Designing a nanobody against a DUF3126 protein

A phenylalanine on a strand of our target, a DUF3126 domain-containing protein, sits where the starting nanobody's CDR1 and CDR2 loops come together. Another lies against CDR3, with charged residues nearby.

Target sequence: MDATTVAKLEKHLKRTFGNPHIQVKPRPKQKDSAEVEVAGEFIGVVFQDEDEDGSFMFEMAILGEDLD

Starting nanobody: QVQLQESGGGLVQAGGSLRLSCAASGRTLSILYAGWYRQAPGKEREFVATISLLGTTNYADSVKGRFTISRDNAKNTVYLQMNSLKPEDTAVYYCAAESIVVRASDGSRVIYDYWGQGTQVTVSS

The two are predicted to dock like this:
């Protein structure tokens, strides 16, 4: 995922979640996805949806243990 | 830990078909990508096909139109349908997965790469 798209996603996620510590990091191995972190902690992956006009899907892993 | 087990390899005549399966077991939060790689004797392991969580596929040029990757998320299984097999397809085929898992040492979420032990495919002319 190119640096311009990564920067736009990061800005959007920071605004959407109201959190300045969100980071989007490109994945050299997988060009259609990027890692999402909050304050240095990995929380999920954003996938580029090639079947939709440049849409993206955010996959966040939520542990049942974390809900307690 | 995730464990990957390949099956469906064997000996087949040129022009024939085989279907490889890769069953994932163990605890995983999400399989982000699954794929197949192969290694012929004396050669480096090469990419064959991948499928993402969204179902986006990629193929090596040498197999496009002949091989089809698919996944069944309910069964945690990835398939490689190999048609029109050629002698140059002879190799050990490895299943690979990129998964979100919980690191036992600190409970953090991490992306780990897992590999199966491989299954032999031999295509005779």
């Amino acid at each position: 995922m190119d640096a311009t798209t990564v920067a736009k996603l990061e800005k959007h996620l920071k605004r959407t979640f109201g959190n300045p510590h969100i980071q989007v990091k490109p994945r050299p191995k997988q060009k259609d996805s990027a890692e999402v972190e909050v304050a240095g902690e990995f929380i999920g992956v954003v996938f580029q949806d090639e079947d939709e006009d440049g849409s993206f899907m955010f996959e966040m892993a939520i542990l049942g243990e974390d809900l307690d | 830990q995730v464990q990957l087990q390949e099956s469906g390899g064997g000996l087949v005549q040129a022009g024939g078909s085989l279907r490889l399966s890769c069953a994932a077991s163990g605890r995983t939060l999400s399989i982000l990508y699954a794929g197949w790689y192969r290694q012929a004797p004396g050669k480096e392991r090469e990419f064959v096909a991948t499928i993402s969580l969204l179902g986006t596929t990629n193929y090596a040029d040498s197999v496009k139109g002949r091989f089809t990757i698919s996944r069944d998320n309910a069964k945690n299984t990835v398939y490689l349908q190999m048609n029109s097999l050629k002698p140059e397809d002879t190799a050990v085929y490895y299943c690979a997965a990129e998964s979100i898992v919980v690191r036992a040492s600190d409970g953090s979420r991490v992306i780990y790469d897992y590999w199966g032990q491989g299954t032999q495919v031999t295509v005779s002319s």

All structures and binding effects here are computed, not measured, and may be mistaken. Numbering is sequential along each chain rather than by an antibody scheme.

The first phenylalanine is target F47, which meets binder L32, Y33, S52, L53 and L54. The other is target F42, which meets binder I100, R109 and I111. Each variant changes the best nanobody so far, called the template, and is compared with it.

Following I100F/D113W in CDR3, the binder is predicted to hold the target less tightly. In the template, I100 rests against target F42 and A61, and D113 forms a salt bridge with target K29. The variant has no reliable pose, so crowding and the lost charge are only possible explanations.

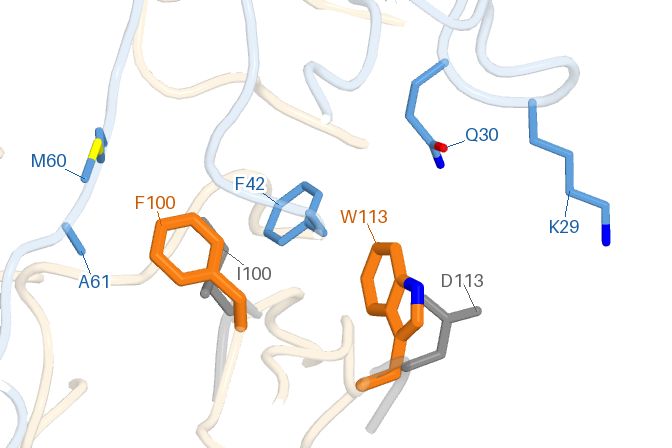
I100F/D113W near target K29, F42 and A61, with old side chains in gray, new ones in orange and target residues in blue. Here and below, any dashes link polar atoms that lie close in one sampled model; some don't hold up in repeat predictions, and the text doesn't count them.

One would expect L54I/R109I to bind more tightly, and it becomes the template. In CDR2, either residue at 54 touches target F47, D49 and M57. In CDR3, position 109 gives up salt bridges to target E41 and D66 and a hydrogen bond to the A61 backbone, but keeps its packing against F42, A61 and L63 and adds I43. This hydrophobic patch may suit a nonpolar side chain better than a charged one.

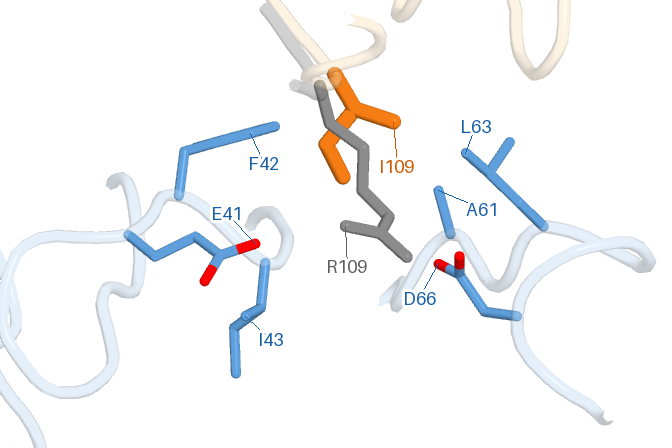
R109I among target E41, F42, I43, A61, L63 and D66.

V102P/S108R, in CDR3, is a predicted improvement and is carried forward. Proline keeps valine's contact with target L63 and may stiffen the loop. Where serine had no stable partner, R108 lies against target E41 and forms a salt bridge with it. Either change could supply the gain.

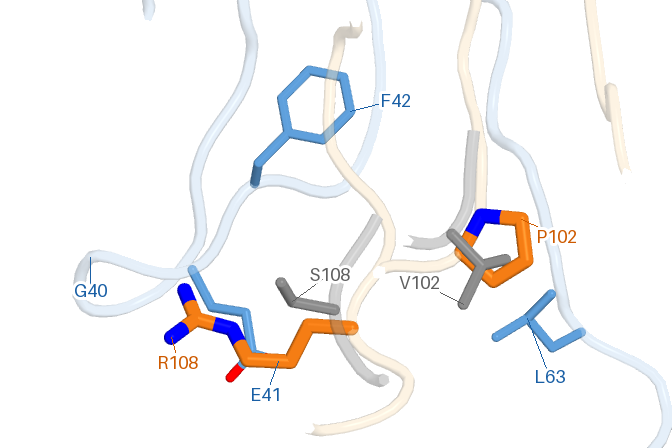
V102P/S108R beside target E41, F42 and L63.

Judged against the template, L53W/E98H gives much weaker predicted binding. L53 in CDR2 normally touches target F47 and E59, while E98 in CDR3 pairs with target R27 and K29. Tryptophan may be too large and histidine lacks the negative charge, though there is no dependable pose to check this against.

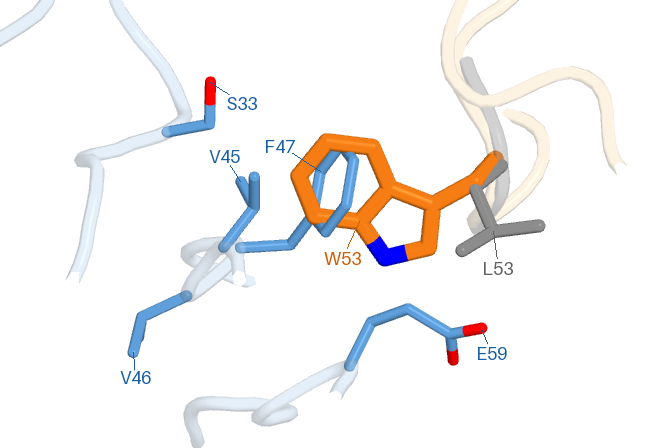
L53W laid onto the earlier design's pose, near target V45, F47 and E59.

With R27Q/I109V in place, the binder is expected to bind less well. Binder R27, in CDR1, has a salt bridge to target E65 that glutamine cannot replace. The shorter valine at 109 still reaches target F42 and L63 but loses I43 and A61. Both losses plausibly matter.

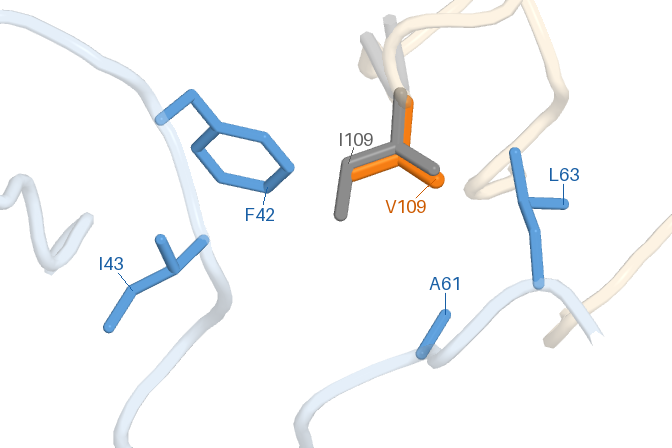
I109V with target F42, I43, A61 and L63.

Following S30R/I100R, predicted binding falls sharply, and the complex cannot be modelled with confidence. The template's S30, in CDR1, hydrogen-bonds to target E59, and I100 covers target F42 and A61. Long, charged arginines may fit poorly in one or both places, even with an acidic partner available to position 30.

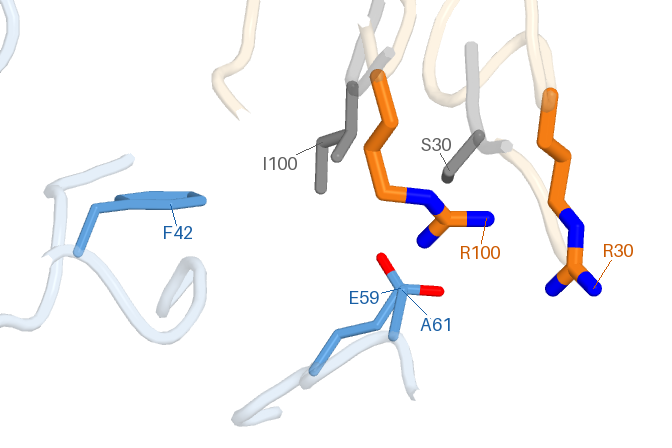
S30R/I100R near target F42, E59 and A61.

One would expect I54L/I109R, which restores two starting residues, to bind far more weakly. Position 54 keeps its partners. R109 bridges to target D66 and still touches F42, but lets go of I43, A61 and L63. Binder L29 also loses target A61 and L63, and binder R108 stops packing against target E41. A new hydrogen bond from binder E98 to target Q30 apparently cannot compensate.

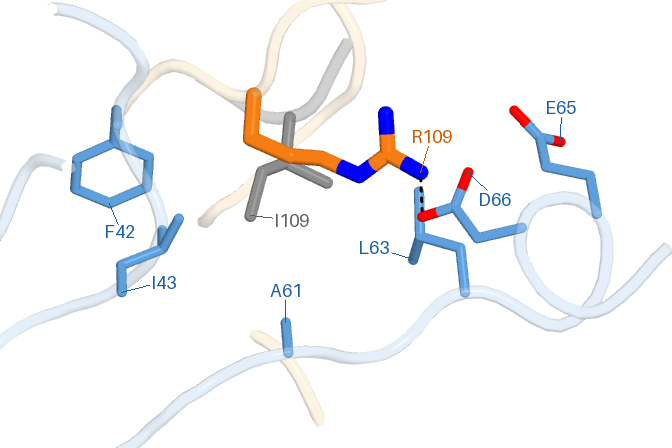
I109R among target F42, I43, A61, L63 and D66.

R103S/V110I is likely an improvement, according to the prediction, and becomes the template. Neither residue at 103 has a lasting target contact, and both residues at 110 only graze target F42. The contacts do not explain the gain, though an effect on the shape of CDR3 is possible.

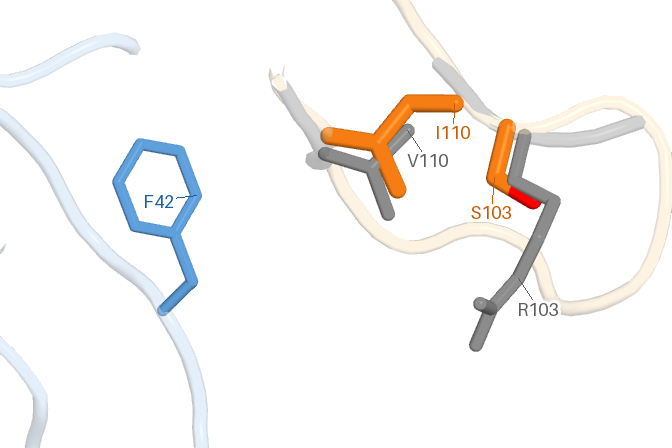
R103S/V110I with target F42.

Against this template, S30T/Y33K greatly diminishes predicted binding and leaves the pose uncertain. In CDR1, S30 hydrogen-bonds to target E59, while Y33 lies against target Q30, D32, S33 and F47 and hydrogen-bonds to D32 and S33. Lysine probably cannot mimic that ring and hydroxyl, although threonine's extra methyl may also cost something.

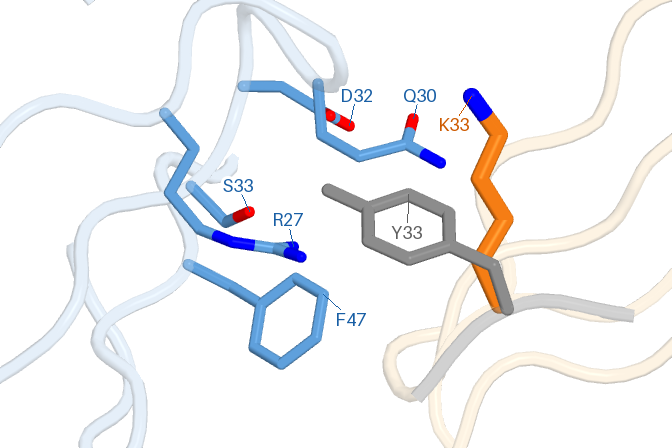
Y33K laid onto the earlier design's pose, near target Q30, D32, S33 and F47.

With Y33F/L53W in place, modelled binding is much worse, with no trustworthy pose. Phenylalanine lacks the hydroxyl that tyrosine can offer target D32 and S33, and tryptophan adds bulk where leucine meets target F47 and E59. Both variants containing L53W fare badly, but neither tests it alone.

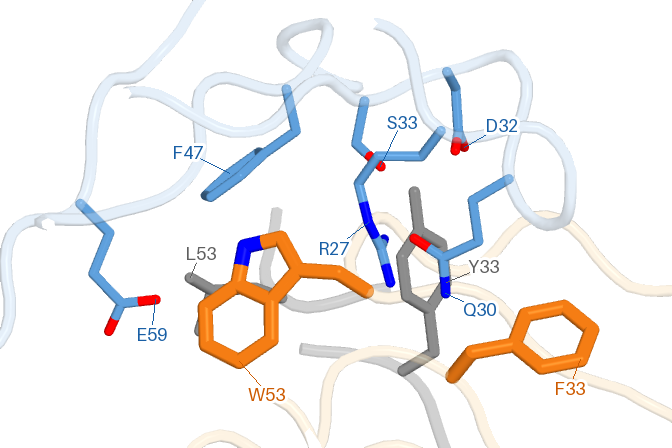
Y33F/L53W near target D32, S33, F47 and E59.

Following N58K/A104P, the binder is predicted to bind about as tightly as the template, which stays as it is. Neither position 58 in CDR2 nor 104 in CDR3 engages the target consistently, before or after, which fits the neutral result.

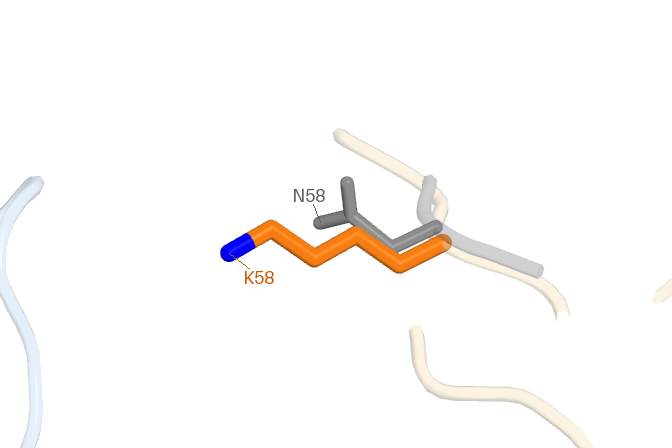
N58K, with no target residue close enough to draw.

One would expect I54L/R108S to bind more weakly. Leucine keeps isoleucine's partners, target F47, D49 and M57, but serine gives up arginine's contact with target E41 and merely brushes L63. Binder S52 also loses target F47, so the cost could arise in either loop.

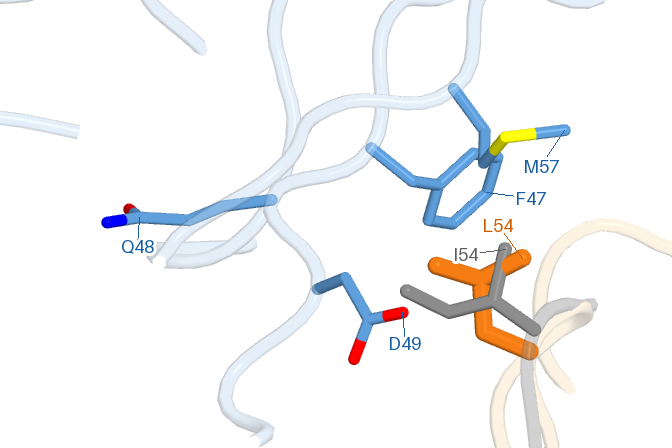
I54L beside target F47, D49 and M57.

T56S/P102A is a predicted setback. Position 56 in CDR2 loses a faint contact with target D32, and alanine at 102 scarcely reaches target L63. Binder R27 loses its bridge to target E65, and binder R108 its packing against target E41. These wider losses would fit a role for proline in positioning the loop.

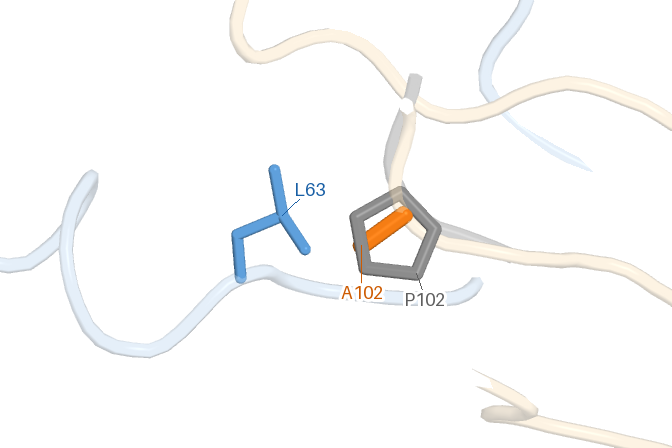
P102A beside target L63.

Compared with the template, R108S/I109R has far poorer computed binding. It removes the side chains that meet target E41 and the patch formed by target F42, I43, A61 and L63. No convincing pose emerges, but an arginine at 109 seems no substitute for one at 108.

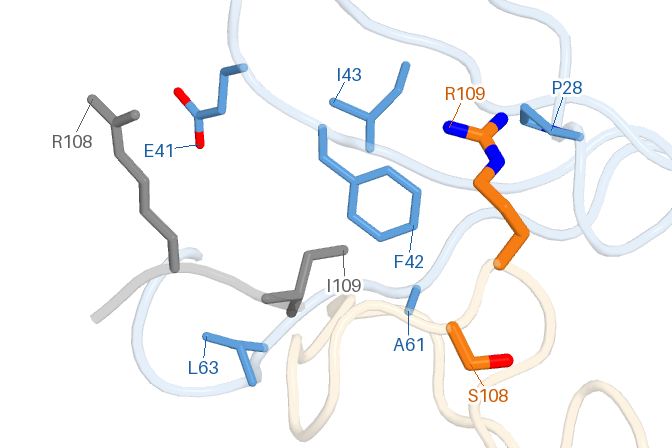
R108S/I109R laid onto the earlier design's pose, near target E41, F42, I43, A61 and L63.

With P102S/I110P in place, the binder is expected to bind far less well, and its placement is unclear. Serine replaces the proline resting on target L63. I110 only skims target F42, so any harm from proline there may come from constraining the CDR3 backbone.

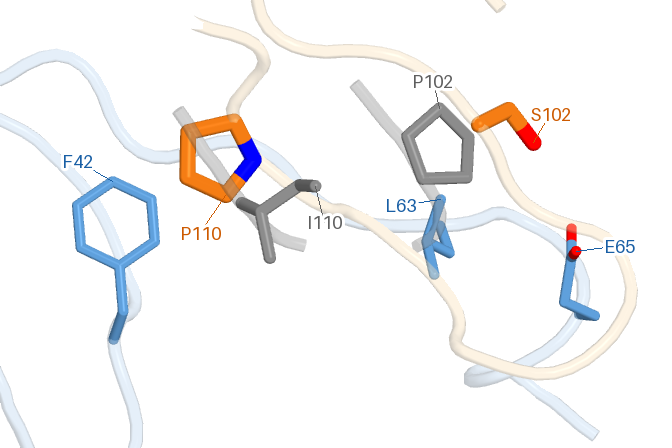
P102S/I110P laid onto the earlier design's pose, near target F42, L63 and E65.

Following S99A/R108S, predicted binding drops steeply. S108 makes only glancing contact with target E41 and L63, while binder S30 and S52 lose their packing against target E59 and F47, respectively. Position 99 in CDR3 has no steady partner either way, so any contribution from it is presumably indirect.

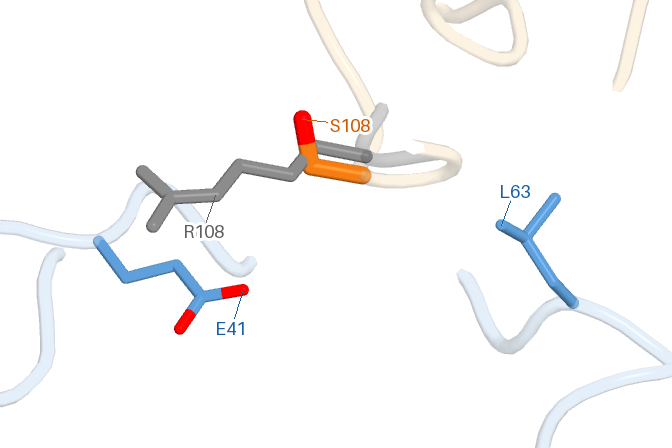
R108S beside target E41 and L63.

One would expect L29T/I111R to bind much more weakly. In CDR1, threonine loses leucine's hold on target A61 and L63. In CDR3, arginine trades packing against target E35 and F42 for a salt bridge to E35, but comes close to the positive target R27, which may repel it. Binder S30 also loses target E59, and binder I109 loses target A61.

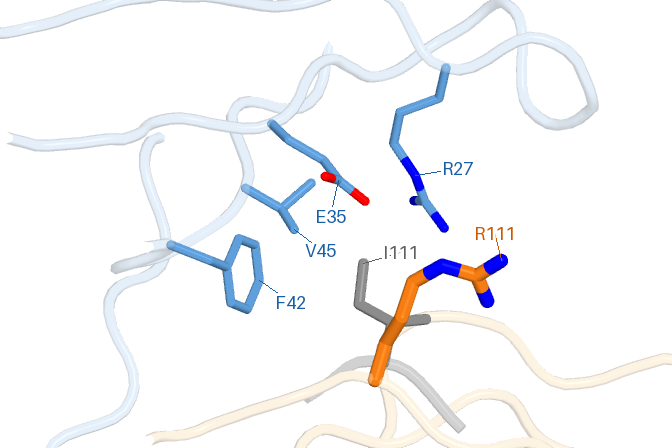
I111R among target R27, E35, F42 and V45.

I54L/I109P is predicted to be a large setback. Position 54 again keeps its partners, while proline retains target F42 and L63 but misses I43 and A61. Binder R108 swaps packing for a salt bridge with target E41, and binder S52 and D113 lose target F47 and K29, respectively. Proline may both underfill the patch and distort the loop.

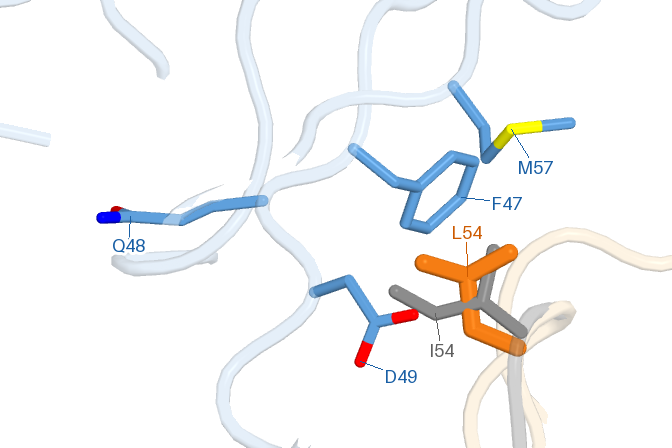
I54L with target F47, Q48, D49 and M57.

The best design overall carries L54I/V102P/R103S/S108R/R109I/V110I. It is predicted to bind far better than the starting nanobody, with moderate confidence in the modelled interface.

Final nanobody: QVQLQESGGGLVQAGGSLRLSCAASGRTLSILYAGWYRQAPGKEREFVATISLIGTTNYADSVKGRFTISRDNAKNTVYLQMNSLKPEDTAVYYCAAESIVPSASDGRIIIYDYWGQGTQVTVSS

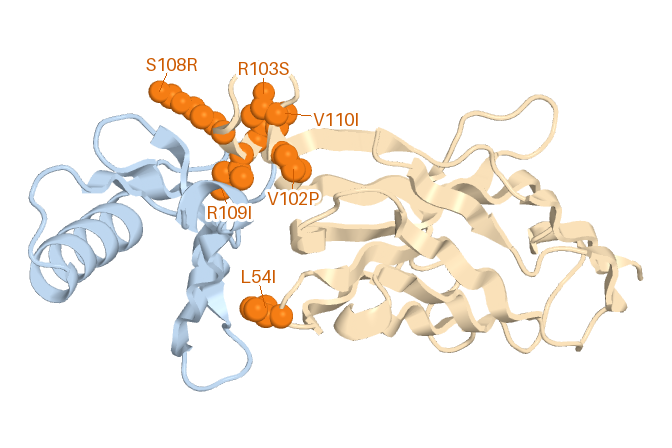
The final complex, with the target in pale blue, the binder in pale orange and side chains that differ from the start as orange spheres.

Because the changes come in pairs, the preferences of individual positions are inferences. The predictions favor aliphatic side chains over both target phenylalanines. Binder L32, L53 and I54 cover target F47, while binder L29, I100, P102, I109 and I111 cover the surface around target F42, A61 and L63. At 109, isoleucine fills that patch more completely than valine, proline or arginine.

Around this core, the predictions favor a binder with tyrosine at 33 to hydrogen-bond with target D32 and S33, and serine at 30 for target E59. They also favor complementary charges, with arginines at binder 27 and 108 facing target E65 and E41, and acidic residues at binder 98 and 113 facing target R27 and K29. They argue against large aromatics at binder 53 or 100, proline at 109 or 110, and arginine at 100, 109 or 111, even where it can form a salt bridge.